A nanobody against a bacterial PC4 domain protein

We begin with a nanobody of 119 residues, modelled on its target, a bacterial protein containing a transcriptional coactivator p15 (PC4) C-terminal domain.

Here is the starting design: QVKLQESGGGLVQPGGSLRLSCASSVPISRFYWMGWYRQAPGKQRELVAGINRPGQTYYADSVKGRFTISRDDAKNTVFLQMNSLTTEDTAVYYCNAKSGTRTGYNSYWGQGTQVTVSS

And here is the target: MAETVEELTISYEEDGVVVTDELDKVILSKGAWATVLYKYRSWDKAKNGYGPVAFTIRRYRKQNGEYKQQSKFTISSEDQARKIIGALEGWIGKN

Co-folded model of the target and the binder:
Amino acid sequence: MAETVEELTISYEEDGVVVTDELDKVILSKGAWATVLYKYRSWDKAKNGYGPVAFTIRRYRKQNGEYKQQSKFTISSEDQARKIIGALEGWIGKN
Amino acid sequence: QVKLQESGGGLVQPGGSLRLSCASSVPISRFYWMGWYRQAPGKQRELVAGINRPGQTYYADSVKGRFTISRDDAKNTVFLQMNSLTTEDTAVYYCNAKSGTRTGYNSYWGQGTQVTVSS
């Protein structure tokens, strides 16, 4: 799909609607394996509008000059995100 | 259907500047990625600069600080301002745009514009 991590996206559109709307991304690592954190929103047909902001982490492996998605994990709410942040900050320690 | 046309290339002395334009036949808001790539004779095509839908920009290390990518949605055009040019910047510069689909993506390329930096 993409030759560089910078070109990677989760965005796509269908029938004139951006179904997955990538709002931002953070490259957590790059190289033969790449890990990217995305901020996004999804079109909700029932509401005729976008749902709440969510986050997803995607891992990719570079194969034949292109990154191929290997796994994903979705952080589906702000509450889940805050729990993850709190746990990680607690384990890593405060300086 | 989708057509990209580059312009603005030419011959310039080292230290000079050029501004490349890439005009799209369709609204550029359709694309999640637009980028400038270059290919020198005998070398592989390389990404020089890019801009995504949220407006984040990327620059290759060799051009960072000298080149600026920008977009004008009203004109359906992406620009590459190239300053402080050196002979190593000599190449054919290609505009690329990508749009996402349910199962993949479409990739569109211009025909290229020659940039020659020589004294």

Every structure I describe is computed, and every effect on binding is judged from those models, with nothing measured. Residues are numbered straight along each chain, without an antibody scheme.

The nanobody sits on an acidic surface and uses all three CDR loops. In CDR1, Tyr32 rests on the target's Thr9, and Trp33 on its Glu6 and Glu7. In CDR2, Arg53, Pro54 and Tyr58 lie against target Val18, Leu23 and Glu6 respectively, while Gln56 hydrogen-bonds to target Asp24 and the backbone of Lys25. In CDR3, Lys98 and Arg102 form salt bridges with target Glu7 and Glu14, and Tyr105 meets target Met1. The framework's Tyr37 adds a hydrogen bond to Glu7. Each mutant is made from the best design so far, which I call the working design.

1. With K98R in place, predicted binding is about the same as for the starting design. This CDR3 lysine forms a salt bridge with Glu7, in a helix of the target, and arginine forms it too. Either positive side chain seems to suit the carboxylate, and Lys98 stays.

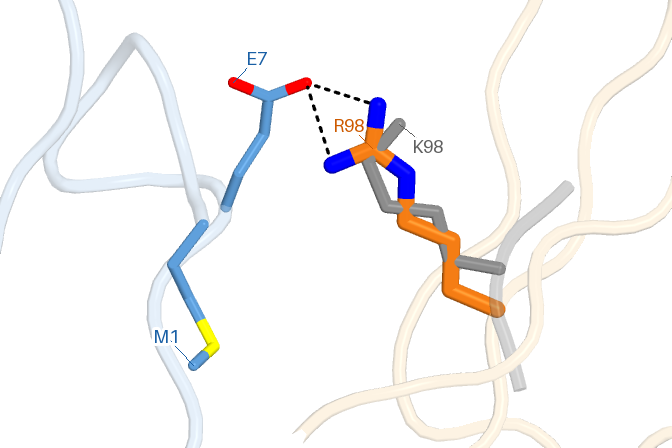
The K98R swap beside target Met1 and Glu7, with the old side chain in gray, the new one in orange and target residues in blue. In every panel, a dashed line is a polar contact in that particular model; the text goes by what most predictions agree on, which may be fewer bonds.

2. Introducing R102Q leaves the predicted affinity about where it was. CDR3 gives up its salt bridge to target Glu14, and the glutamine leans on target Tyr12 instead, while the binder's Gln56 settles against target Lys25. The new contacts may offset the lost charge pair. The swap is not kept.

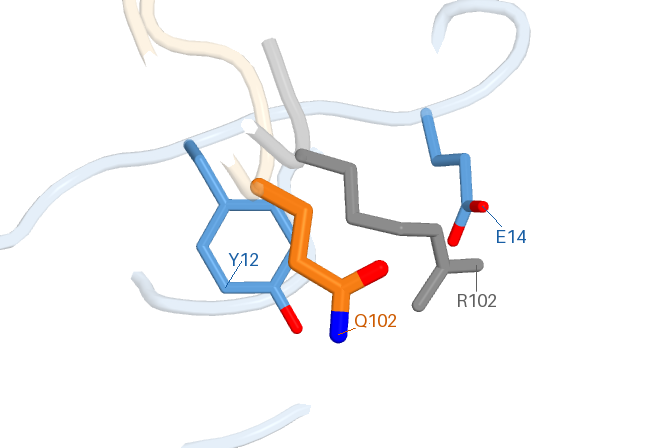
The R102Q swap, with target Tyr12 and Glu14.

3. Upon T101S, the complex is expected to form about as readily. Threonine at this CDR3 position only grazes target Tyr12 and Glu13, and so does serine, which is smaller by a methyl group. Elsewhere, the binder's Tyr105 loses its hydrogen bond to the backbone of target Met1, at no evident cost. We stay with Thr101.

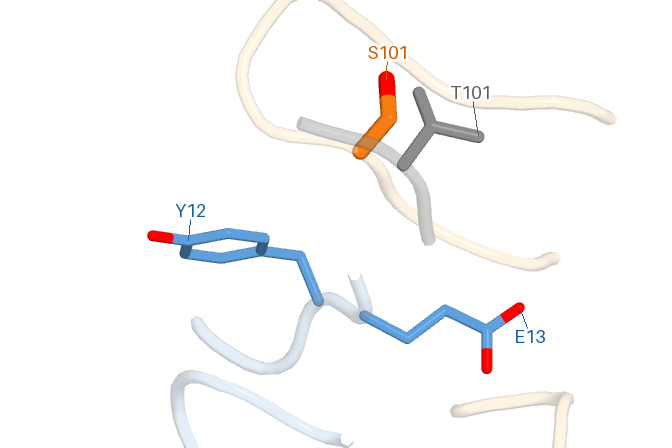
The T101S swap near target Tyr12 and Glu13.

4. Now Y32I versus the working design: they are predicted to bind about equally. The CDR1 tyrosine rests on target Thr9, and isoleucine keeps that contact while also reaching Ser11. An aromatic ring therefore seems optional here, since a branched hydrocarbon does as well. The working design is unchanged.

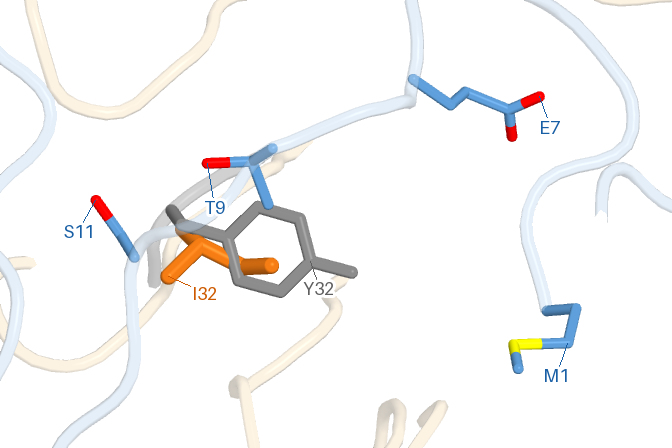
The Y32I swap among target Met1, Glu7, Thr9 and Ser11.

5. With Y105F in place, computed binding roughly matches that of the working design. Removing the hydroxyl from this CDR3 residue removes its hydrogen bond to the backbone of target Met1, but the ring still lies against that methionine. As in the third mutant, the bond appears to be worth little. Tyr105 remains.

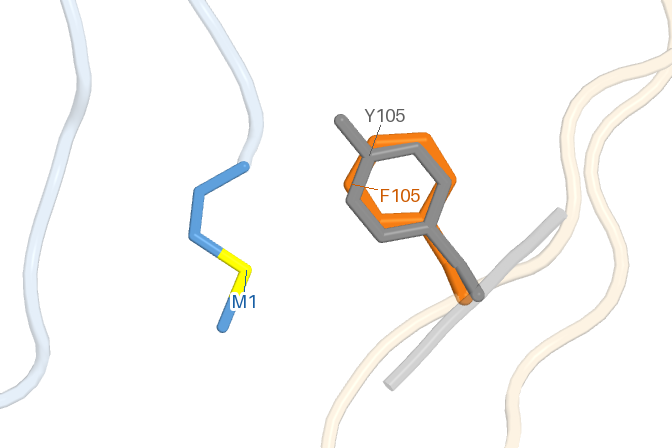
The Y105F swap next to target Met1.

6. Introducing Y32K lowers the predicted affinity. Tyrosine lies against target Thr9, but the lysine mutant cannot be placed reliably, so I have no new contacts to describe. Since tyrosine and isoleucine both serve, my inference is that this spot prefers a bulky, uncharged side chain, even on an acidic target. The swap is dropped.

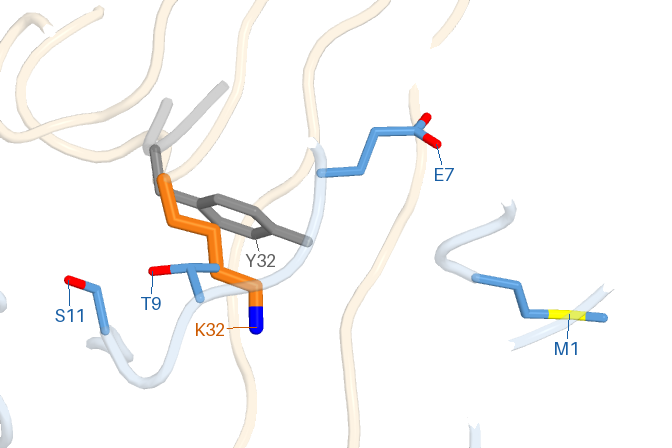
The Y32K swap, with target Met1, Glu7, Thr9 and Ser11.

7. Upon K98Y, the modelled complex forms about as readily as before. The salt bridge to target Glu7 goes, and tyrosine instead lies along that glutamate and hydrogen-bonds to its backbone. The binder's Tyr32 also gains a hydrogen bond and close contact with target Glu22, and its Arg53 bonds to target Ser11. So the charge at 98 looks replaceable when other contacts step in. We keep the lysine.

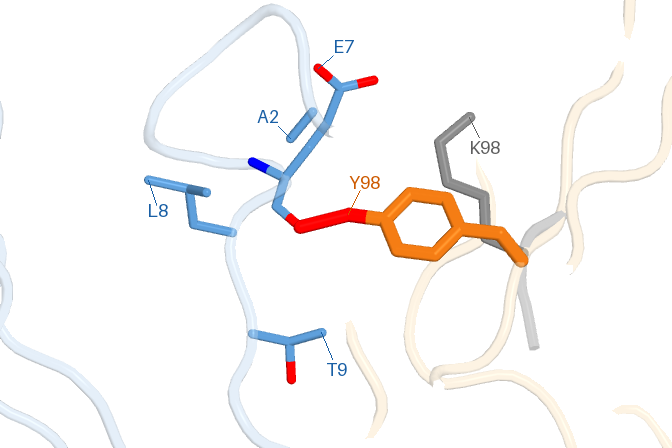
The K98Y swap beside target Ala2, Glu7, Leu8 and Thr9.

8. Next, Y58P versus the working design: the mutant is predicted to bind tighter. Both residues sit against target Glu6, so the differences lie elsewhere. The binder's Asn52 gains a hydrogen bond to the backbone of Glu6, its Pro54 meets target Lys25, and its Ser99 bonds to target Glu13. Meanwhile, binder Tyr37, Gln56 and Tyr105 lose their hydrogen bonds to target Glu7, Asp24 and Met1. Perhaps the compact, rigid proline lets CDR2 seat differently. Y58P joins the working design.

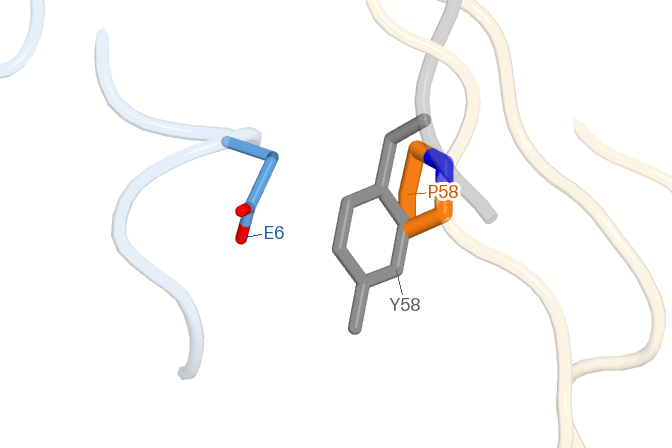
The Y58P swap next to target Glu6.

9. With Y105E in place, predicted binding is weaker. In the working design, Tyr105 now only brushes target Met1, whereas glutamate lies against it and hydrogen-bonds to its backbone. Those contacts do not explain the loss. One possibility is that an added negative charge is unwelcome near so many acidic target residues. We keep the tyrosine.

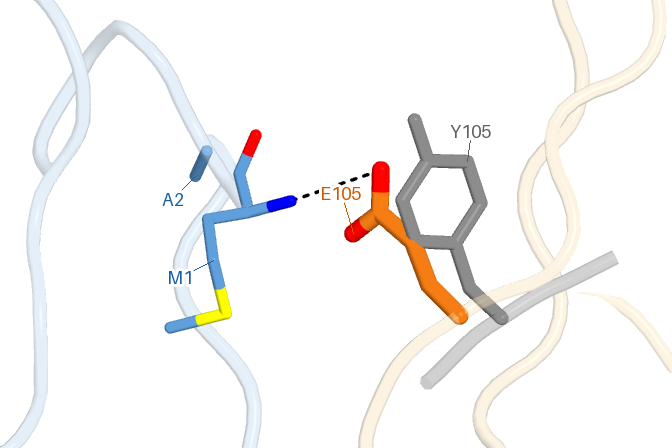
The Y105E swap near target Met1 and Ala2.

10. Introducing G100N raises the predicted affinity by a large margin. This CDR3 glycine already makes a backbone-to-backbone hydrogen bond with Glu13, in a strand of the target. Asparagine preserves it, adds a bond to the backbone of target Ser11, and rests against Tyr12. Further away, binder Tyr37 regains its bond to target Glu7, binder Arg45 forms a salt bridge with target Glu3, and binder Arg53 trades a salt bridge with target Asp21 for a bond to Ser11. The Asn52 and Pro54 contacts gained with Y58P disappear. A short amide plausibly fastens the loop along the strand, and G100N is carried forward.

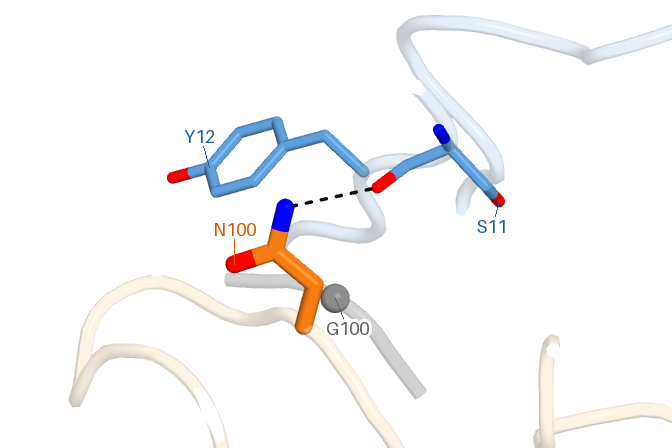
The G100N swap beside target Ser11 and Tyr12.

11. Upon R30S, the complex is predicted to form more readily. Arginine and serine at this CDR1 position both make only glancing contact with target Glu13, so the contacts offer no explanation. Notice, though, that removing a positive charge can help even against an acidic surface. R30S enters the working design.

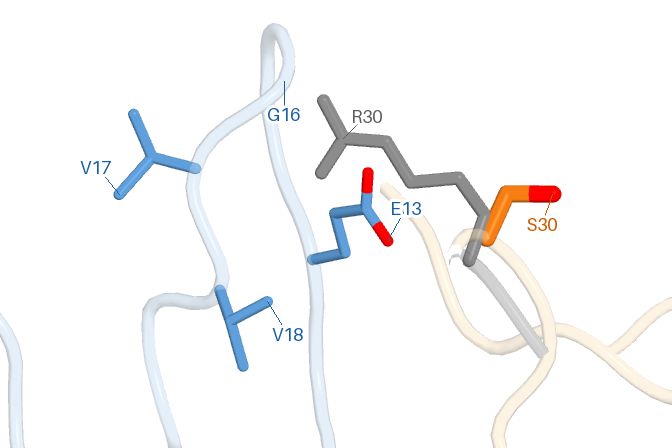
The R30S swap, with target Glu13, Gly16, Val17 and Val18.

12. Take N106Y against the working design: the mutant is predicted to bind more weakly. Neither residue keeps a consistent contact with the target. Any effect is presumably indirect, perhaps through a bulky ring disturbing the shape of CDR3. Asn106 stays.

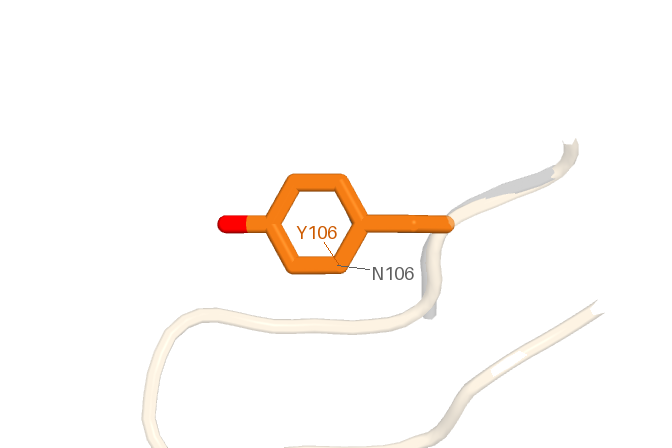
The N106Y swap, with no target residue near enough to draw.

13. With P54T in place, predicted binding is far weaker. This CDR2 proline now lies across Glu22, Leu23 and Asp24 of a target strand, and threonine holds on to Leu23 alone. Its neighbors suffer too: Arg53 no longer rests on target Glu22, nor Gln56 on target Lys25. The proline ring probably supplies both a fitting surface and a backbone restraint that positions the loop. We keep it.

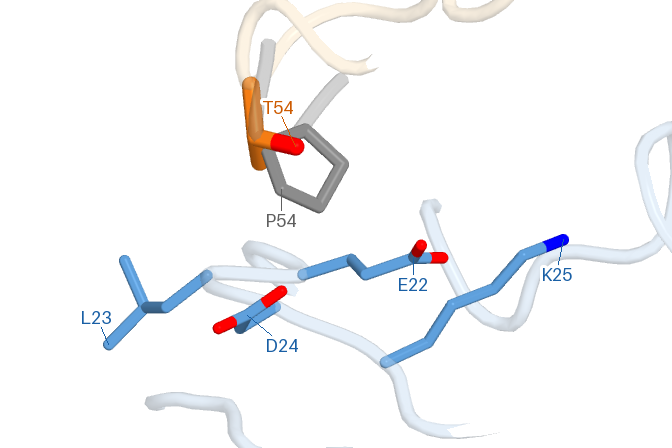
The P54T swap along target Glu22, Leu23, Asp24 and Lys25.

14. Introducing R102Q into the current working design leaves its predicted affinity about the same. Arginine by now only skims target Tyr12 through Asp15. Glutamine lies against Glu14 and hydrogen-bonds to Asp15, and the binder's Thr101 gains contact with target Glu13. Added contacts, then, need not make a better design. Arg102 remains.

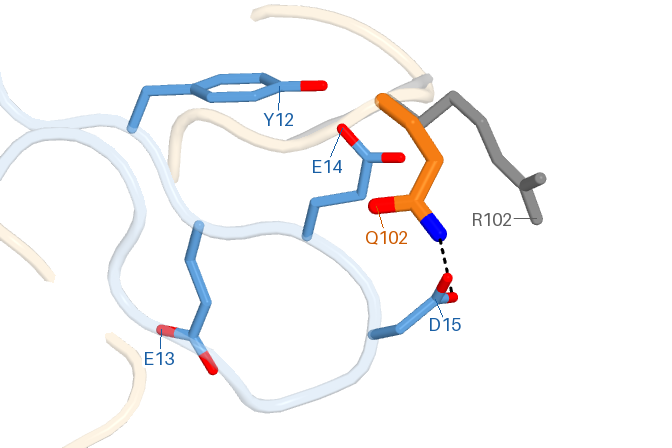
The R102Q swap near target Tyr12, Glu13, Glu14 and Asp15.

15. Upon N100T, the complex is expected to form far less readily. Threonine makes the same kinds of contact as asparagine with target Ser11, Tyr12 and Glu13, so these do not account for the drop. Over in CDR2, however, Arg53 and Gln56 stop resting against target Glu22 and Lys25. A side chain that branches close to the backbone may shift how the whole nanobody sits. The swap is discarded.

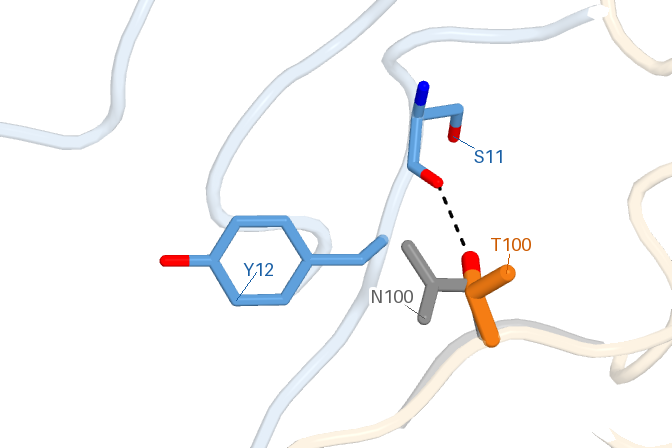
The N100T swap beside target Ser11 and Tyr12.

16. So, N100Q versus the working design: the mutant is predicted to bind far more weakly. Glutamine retains the hydrogen bonds to the backbone of target Ser11 and Glu13, but loses the contact with Tyr12, and the binder's Arg53 again comes away from target Glu22. The amide is the same, just one methylene further out. Together with threonine, this suggests that exact length and shape matter here. Asn100 stays.

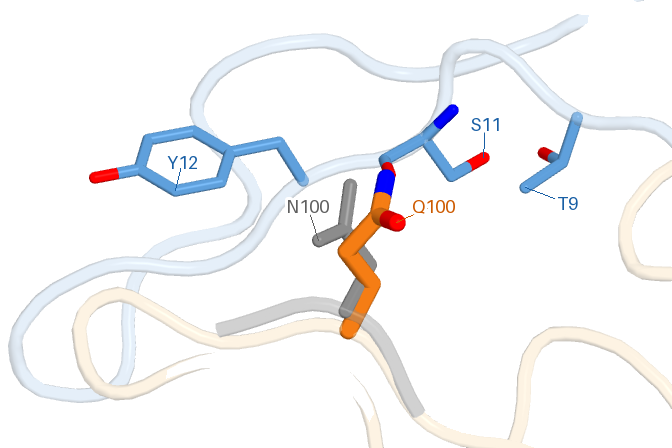
The N100Q swap, with target Thr9, Ser11 and Tyr12.

The best design overall is Y58P+G100N+R30S. It is predicted to bind far better than the starting design, and its interface is modelled with confidence.

Here is its sequence: QVKLQESGGGLVQPGGSLRLSCASSVPISSFYWMGWYRQAPGKQRELVAGINRPGQTPYADSVKGRFTISRDDAKNTVFLQMNSLTTEDTAVYYCNAKSNTRTGYNSYWGQGTQVTVSS

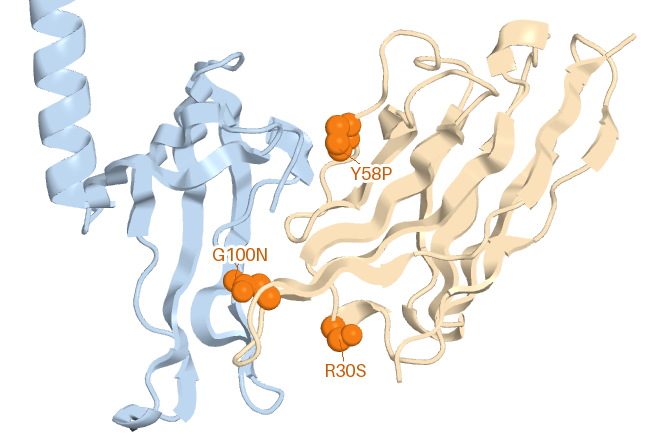
The whole final complex, with the target in pale blue, the binder in pale orange and the side chains changed by Y58P+G100N+R30S as orange spheres.

What does this target want from a binder? Above all, the predictions favor a close fit to its strands. That means asparagine at binder position 100, reaching target Ser11 through Glu13, and proline at 54, covering target Glu22 through Asp24. Beside that proline, Arg53 bonds to target Ser11 and pairs with Glu13, while Gln56 bonds to target Asp24 and Lys25.

At the target's helix, the predictions favor proline at binder position 58 against Glu6, with the binder's Trp33, Tyr37 and Lys98 gathered around Glu7. They also prefer serine to arginine at 30. Other binder positions look more forgiving in the designs where they were tested: tyrosine or isoleucine at 32, lysine, arginine or tyrosine at 98, threonine or serine at 101, arginine or glutamine at 102, and tyrosine or phenylalanine at 105.

The models argue against lysine at 32, glutamate at 105 and tyrosine at 106, and most strongly against threonine at 54 and threonine or glutamine at 100. Acidic as this surface is, none of the predicted gains comes from adding positive charge, and side-chain shape appears to be the better guide.